# Nanobody substitutions against a bacterial DUF1858 domain-containing protein

Target, a DUF1858 domain-containing protein: MSDENNPIDSEMTVLDIISRHRRTEAVFKSYDDQAGECICCHALFEPVRDVAKKYNLDLEKLLAELEAAQ

Starting nanobody, numbered sequentially rather than by an antibody scheme: EVQLVESGGGLVQPGGSLRLSCAASGRTISNSDMAWFRQAPGQEREFVAGISGASGGSLYADSVRGRFTNSRDNSKNTLYLQMNSLRAEDTAVYYCAARVYAEGSRGNGGDSDAYWGQGTLVTVSS

Co-folded model of the target and the binder:
């Protein structure tokens, strides 16, 4: 039952991350202007690695911000 | 291959309730990410509610939080959206969507497809 030190994985989808850690929604929203669209609306089912690729974001930076917002 | 069929839409007065169903066929959806979206005339599609296949956790748009509840019945391969305290601004065509992995590729960065239903109309009006 316990998941010790379970960091946010780049294969987790946007939906999965936010559903587990509500504060991470703000991180994705902070990138909406750069993306040119609402990430949570248009990439909800995408793994974070694919979100970074689709919108030309820095994946390592994004993951660090998501981890910090947990 | 996967078909999603929404039902349960209709005309309801403000303050009323409706329950939408999204019946899936073709494949089991018990471990799929699923979501409800809606689109009013002249508006872009917007997210309403989602349920993670990995965690089973739910996410709701701020505009519906506290009023809508999604749930999944794996024995019926169906996603539900219970909509309470309906308002005129909830008027829209509601779509069910699911992310389904190709068989044998789930969870390892394998291919997946998003599937969409045809939509069901919800009208909230006196």
């Amino acid at each position: 039952m316990s998941d010790e030190n379970n960091p946010i994985d780049s294969e987790m989808t946007v939906l999965d991350i936010i559903s587990r850690h509500r504060r991470t929604e703000a991180v994705f929203k902070s990138y909406d202007d750069q993306a040119g669209e609402c990430i949570c609306c248009h990439a909800l089912f995408e793994p974070v690695r694919d979100v970074a690729k689709k919108y030309n974001l820095d994946l390592e930076k994004l993951l660090a911000e998501l981890e910090a917002a947990q | 291959e996967v078909q999603l069929v929404e039902s349960g839409g209709g005309l309801v007065q403000p303050g009323g309730s409706l329950r939408l169903s999204c019946a899936a066929s073709g494949r089991t959806i018990s471990n799929s990410d699923m979501a409800w979206f809606r689109q009013a005339p002249g508006q872009e599609r917007e997210f309403v509610a989602g349920i993670s296949g990995a965690s089973g956790g739910s996410l709701y748009a701020d505009s519906v939080r506290g009023r809508f509840t999604n749930s999944r019945d794996n024995s019926k391969n169906t996603l539900y959206l219970q909509m309470n305290s309906l308002r005129a601004e909830d008027t829209a065509v509601y779509y069910c969507a699911a992310r389904v992995y190709a068989e044998g590729s789930r969870g390892n960065g394998g291919d997946s497809d998003a599937y969409w239903g045809q939509g069901t109309l919800v009208t909230v009006s006196s």

All structures and changes in binding described here come from prediction, not measurement.

## CDR2 and the surface around target Phe45

Trial 1 makes G50F, G57A and R99K in the starting design, the first incumbent, and predicted binding is reduced. Binder Arg99 lies against the target's Phe45 and Pro47 and hydrogen bonds to the Phe45 backbone. Lysine keeps the charge but has less reach, while phenylalanine adds a ring where Gly50 grazes target Leu15. The variant cannot be placed reliably, so the cause stays open.

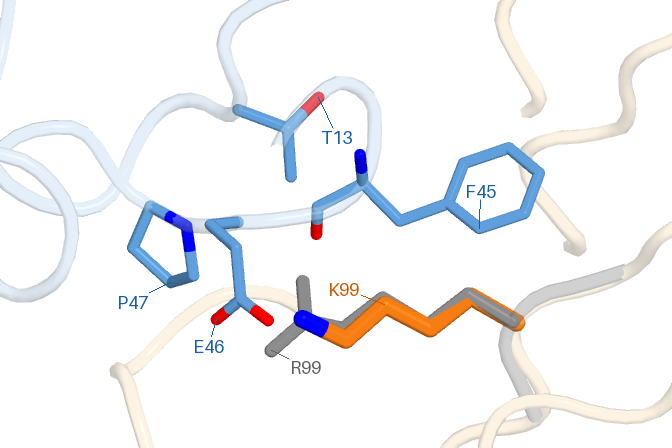
R99K laid onto the earlier pose near target Thr13, Phe45, Glu46 and Pro47, with the old side chain gray, the new one orange and target residues blue. These views use one predicted model apiece and draw its polar contacts as dashes; the discussion ignores those that don't recur across predictions.

Trial 2 combines D33M, I51Q, S55W and A97W, and is predicted to be very harmful. In the incumbent, Asp33 hydrogen bonds to target Thr13, Ser55 does so to target Ser19, and Ala97 touches target Phe45. No dependable pose emerges, but exchanging these small residues for bulky ones plausibly costs hydrogen bonds and crowds the interface.

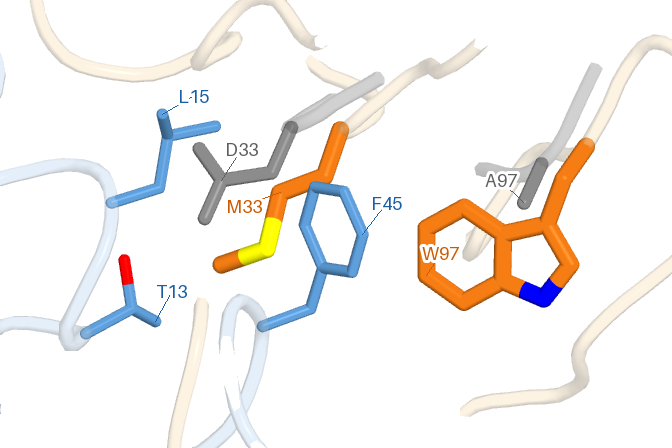
D33M and A97W beside target Thr13, Leu15 and Phe45.

With S55D, R99F, G107P and N108Y in trial 3, predicted binding is reduced. Phenylalanine cannot reproduce Arg99's side-chain hydrogen bonding, and the binder's Gly107 and Asn108 only brush target Glu11 to begin with. The new pose is too uncertain to separate these effects.

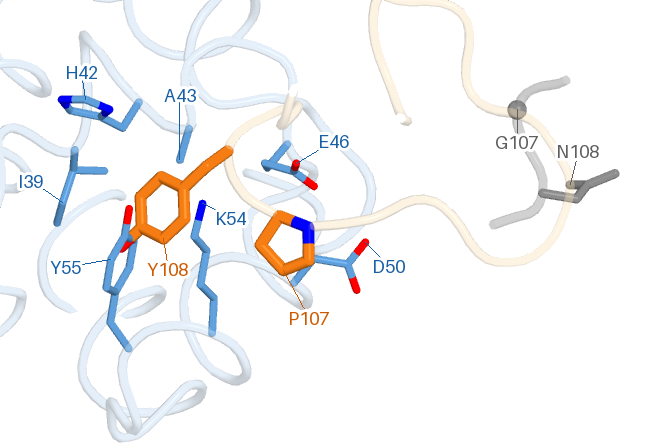
N108Y and G107P laid onto the earlier pose, with target residues including His42, Glu46 and Asp50.

Trial 4 introduces I51M, S55P, S58R and R99Q, which together are predicted to be harmful. Proline removes the hydroxyl with which binder Ser55 can bond to target Ser19, and glutamine is shorter than Arg99 and uncharged. Either may matter, though there is no trustworthy complex to inspect.

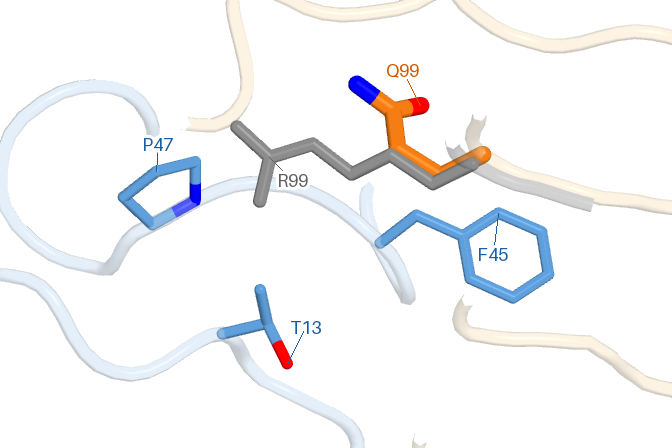
R99Q near target Thr13, Phe45 and Pro47.

Predicted binding is also reduced by D33A, S52D and G107E in trial 5. Alanine cannot keep Asp33's hydrogen bond to target Thr13. Binder Ser52 hydrogen bonds to target Asp16, so an aspartate there could replace attraction with repulsion. Both are inferences, since the variant finds no convincing pose.

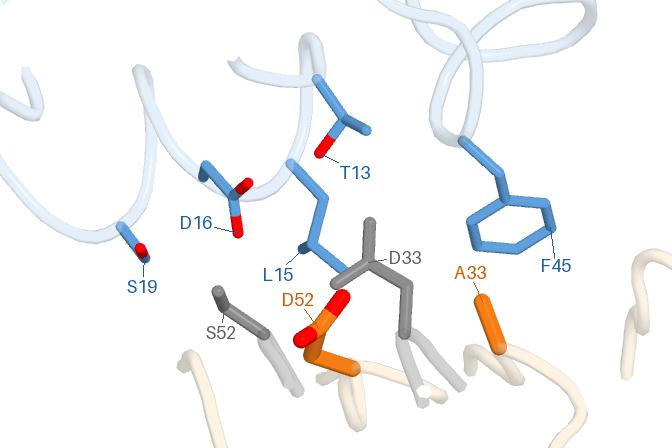
D33A and S52D with target Thr13, Leu15, Asp16, Ser19 and Phe45.

## The CDR3 rim and the residues facing Phe45

Trial 6 makes A35G, I51S and N108G, leaving predicted binding unchanged. Binder position 35 draws back from target Phe45, and Arg99 loses touch with target Pro47. Meanwhile, Gly108 and Gly110 form backbone hydrogen bonds with the target's Asp50 and Glu46, respectively. Gains and losses may cancel, and the incumbent stays.

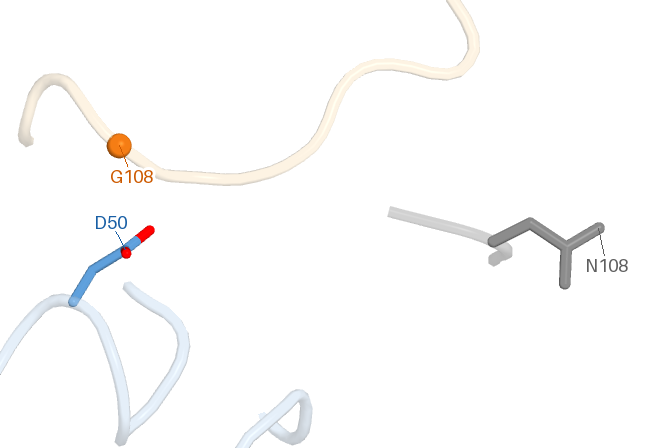
N108G near target Asp50, with the old binder laid onto the new pose.

A35I, G57D, L59K and G107F follow in trial 7, and predicted binding is sharply reduced. Isoleucine may be too large where binder Ala35 meets target Phe45. Lysine replaces Leu59, which rests on the target's Leu15 and Ile18, and could bring positive charge near target Arg22. With no reliable pose, neither idea can be checked.

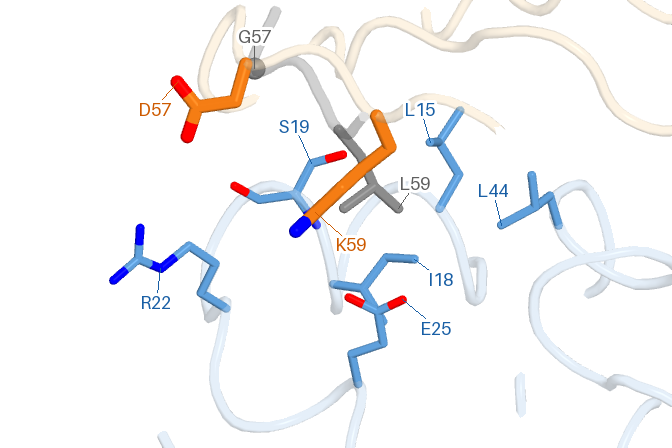
L59K and G57D with target Leu15, Ile18, Ser19, Arg22, Glu25 and Leu44.

The set in trial 8, A97Y, R99L and G109H, is predicted to be harmful. The binder's Tyr97 and Leu99 both still contact target Phe45, but position 99 loses its hydrogen bond and its contact with target Pro47. The bond from binder Asp33 to target Thr13 also disappears. A new salt bridge from framework Arg65 to target Glu25 apparently does not compensate.

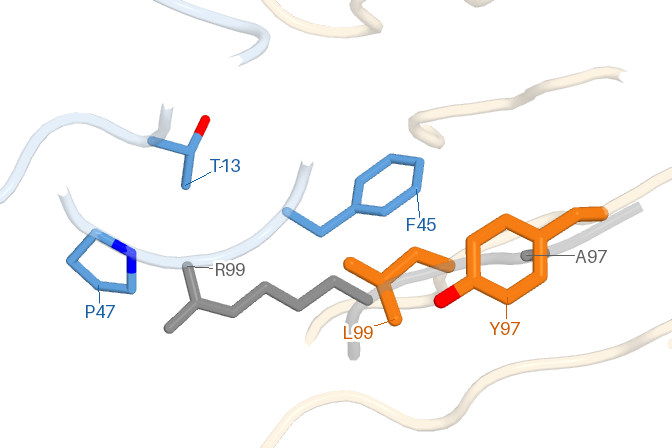
R99L and A97Y near target Thr13, Phe45 and Pro47.

## CDR1 and the target helix around Asp16

In trial 9, D33N, L59E and G107P improve predicted binding, and this variant becomes the incumbent. Binder Asn33 retains the contacts with target Thr13, Leu15 and Phe45 and adds a hydrogen bond to Asp16. A neutral, donating amide should suit that acidic neighbor better than a carboxylate does.

Binder Glu59 leaves target Leu15 and lies along Ile18, Ser19 and Arg22, whose positive charge may offset the nearby Glu25. Framework Phe47 gains contact with target Ile18 and Cys41, although Ser55 loses its bond to target Ser19. Pro107 makes no lasting contact. The gain belongs to the three substitutions jointly.

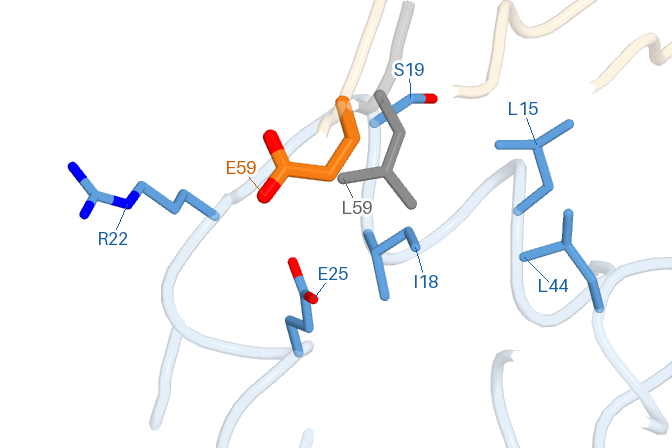
L59E with target Leu15, Ile18, Ser19, Arg22, Glu25 and Leu44.

Trial 10 applies N33I, E59T and R99G, and predicted binding is greatly reduced. Isoleucine cannot make Asn33's bonds to target Thr13 and Asp16, threonine lacks Glu59's length and charge, and glycine leaves no side chain against target Phe45. The pose is unresolved, and the losses may compound.

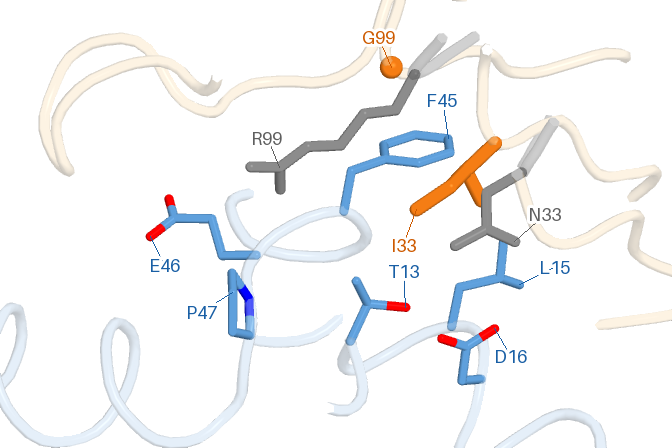
N33I and R99G with target Thr13, Leu15, Asp16, Phe45, Glu46 and Pro47.

M34F, G57E and R99M, in trial 11, are predicted to be harmless but bring no gain, so they are not kept. Binder Met99 covers target Phe45 without the hydrogen bond, Glu57 settles against target Ser19, and Phe34 stays peripheral. Asn33 loses its bond to target Asp16. Arginine is thus not indispensable at binder position 99, at least in this combination.

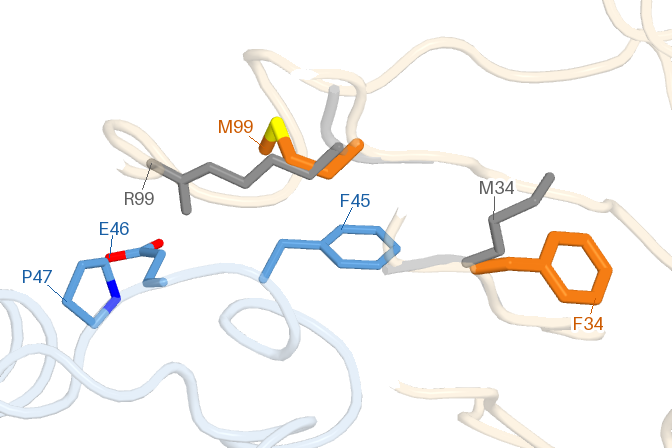
R99M and M34F near target Phe45, Glu46 and Pro47.

Trial 12 brings N33S, A35G, G110S and A114P, a set predicted to be strongly harmful. Binder Ser33 keeps target Phe45 but loses Thr13, Leu15 and Asp16. Gly35 only grazes Phe45, Pro114 touches it as alanine did, and Ser110 stays clear of the target. Since A35G was tolerated in trial 6, the shortened residue 33 is the likelier cause.

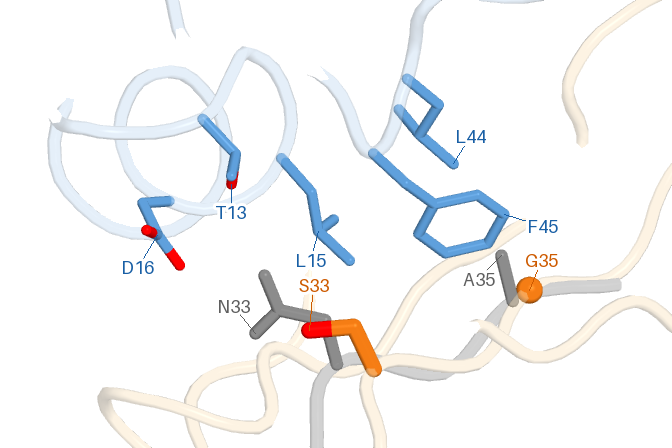
N33S and A35G with target Thr13, Leu15, Asp16, Leu44 and Phe45.

After N33T, G50I and S55Y in trial 13, predicted binding is again much reduced. Threonine is polar but may not reach Asn33's partners. Larger side chains may also fit poorly where the binder's Gly50 and Ser55 approach target Leu15 and Arg20. No credible pose is available to distinguish these explanations.

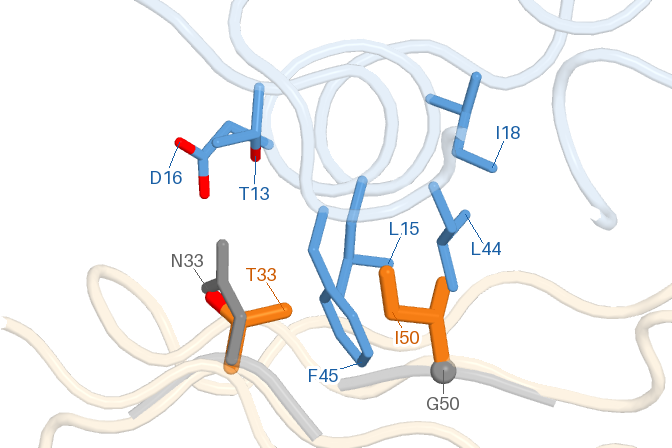
N33T and G50I laid onto the earlier pose, with target Thr13, Leu15, Asp16, Ile18, Leu44 and Phe45.

## CDR2 and the surface around target Ser19

Trial 14 makes S52T, A54P, S55A and G57D, with predicted binding essentially unchanged. Binder Thr52 trades the hydrogen bond to target Asp16 for contact with Leu15. Pro54 and Ala55 hold no contact, and Asp57 only skims target Ser19 and Arg20. This edge of CDR2 seems tolerant of modest changes, and the incumbent stands.

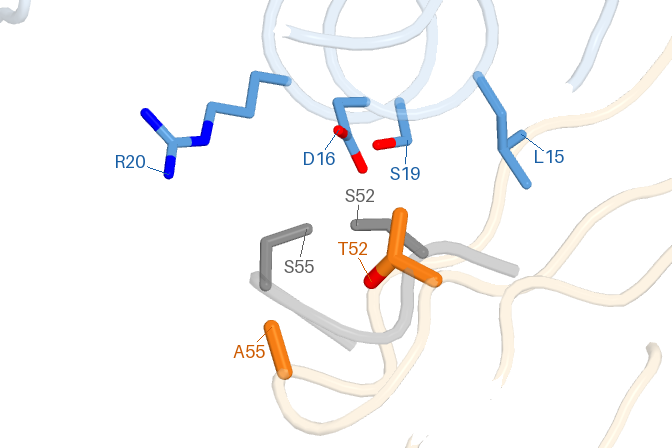
S52T and S55A near target Leu15, Asp16, Ser19 and Arg20.

Trial 15 combines I29L, G57R, Y101R and G109P, and predicted binding is improved, giving a new incumbent. Where glycine hardly reached target Ser19, binder Arg57 lies against it and forms a salt bridge with target Glu4. Framework Glu44 gains a hydrogen bond to target His42, while Asn33 loses its bond to target Asp16.

The binder's Leu29 and Arg101 make no persistent contact, and Pro109 just brushes target Asp50 and Lys53. Arg57 is the most plausible contributor, since its length and charge suit Glu4, but it is not tested alone.

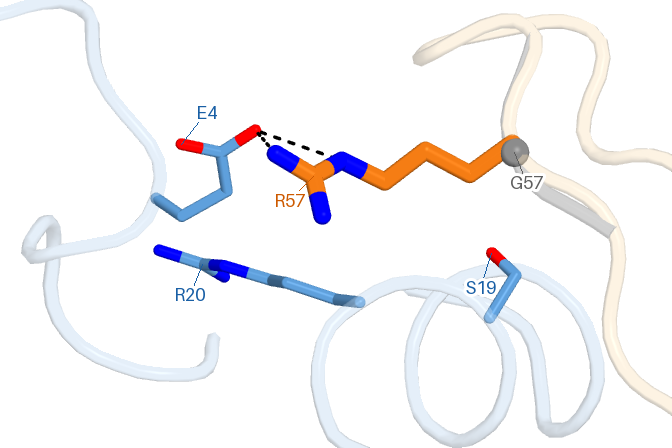
G57R with target Glu4, Ser19 and Arg20.

N33V, E59Y and R99M, in trial 16, are predicted to be very harmful. Valine cannot hydrogen bond to target Thr13, and tyrosine puts an uncharged ring where binder Glu59 meets target Arg22. The pose is uncertain, but the earlier tolerance of Met99 points toward positions 33 and 59.

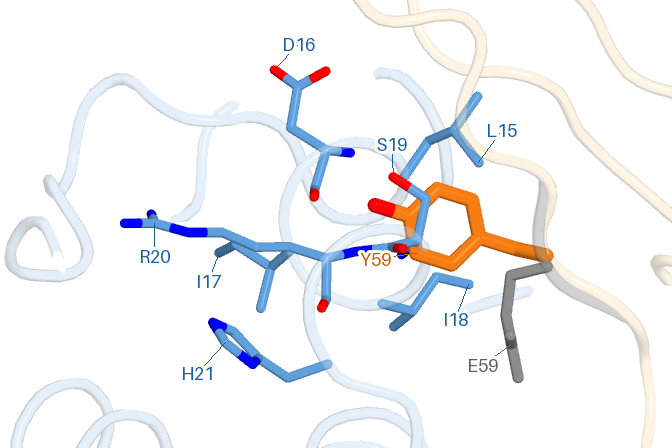
E59Y laid onto the earlier pose, beside target Leu15 through His21.

## The whole interface

The best design is the trial 15 variant, carrying I29L, D33N, G57R, L59E, Y101R, G107P and G109P. Its predicted binding is greatly improved over the start, with moderate confidence in the modelled interface.

Final sequence: EVQLVESGGGLVQPGGSLRLSCAASGRTLSNSNMAWFRQAPGQEREFVAGISGASGRSEYADSVRGRFTNSRDNSKNTLYLQMNSLRAEDTAVYYCAARVRAEGSRPNPGDSDAYWGQGTLVTVSS

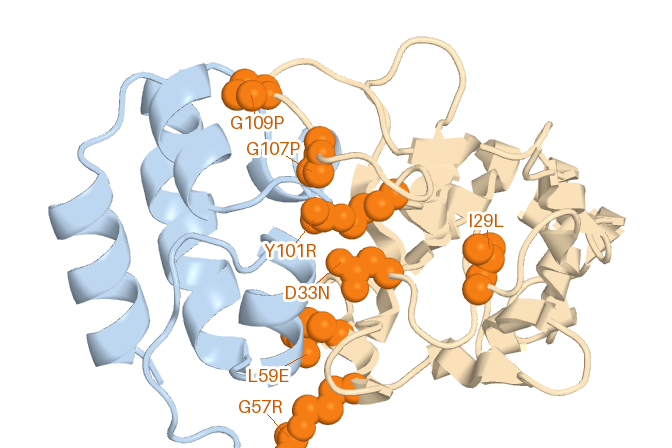
The final complex, with the target pale blue, the binder pale orange and side chains that differ from the start as orange spheres.

The predictions favor a close fit around target Phe45, supplied by the binder's small Ala35, Ala97 and Ala114 and a long side chain at 99, either arginine or possibly methionine. Binder position 33 appears to need a polar group that reaches target Thr13 while resting on Leu15 and Phe45. Asparagine and aspartate do this, and every trial with another residue there reduces predicted binding.

Framework Phe37 and Phe47 cover the target's Cys41 and Leu44, with Phe47 also reaching Ile18. Around them, the models favor complementary polar pairs, binder first: Arg57 with Glu4, Glu59 with Arg22, Asp62 with Lys29, Arg65 with Glu25, Glu44 with His42, and Ser52 with Asp16.

The predictions argue against bulky residues at binder positions 35, 50, 55 and 97, an acid at 52 facing target Asp16, and hydrophobic or shortened side chains at 33. Because every trial changes several residues, these preferences are inferred from combinations.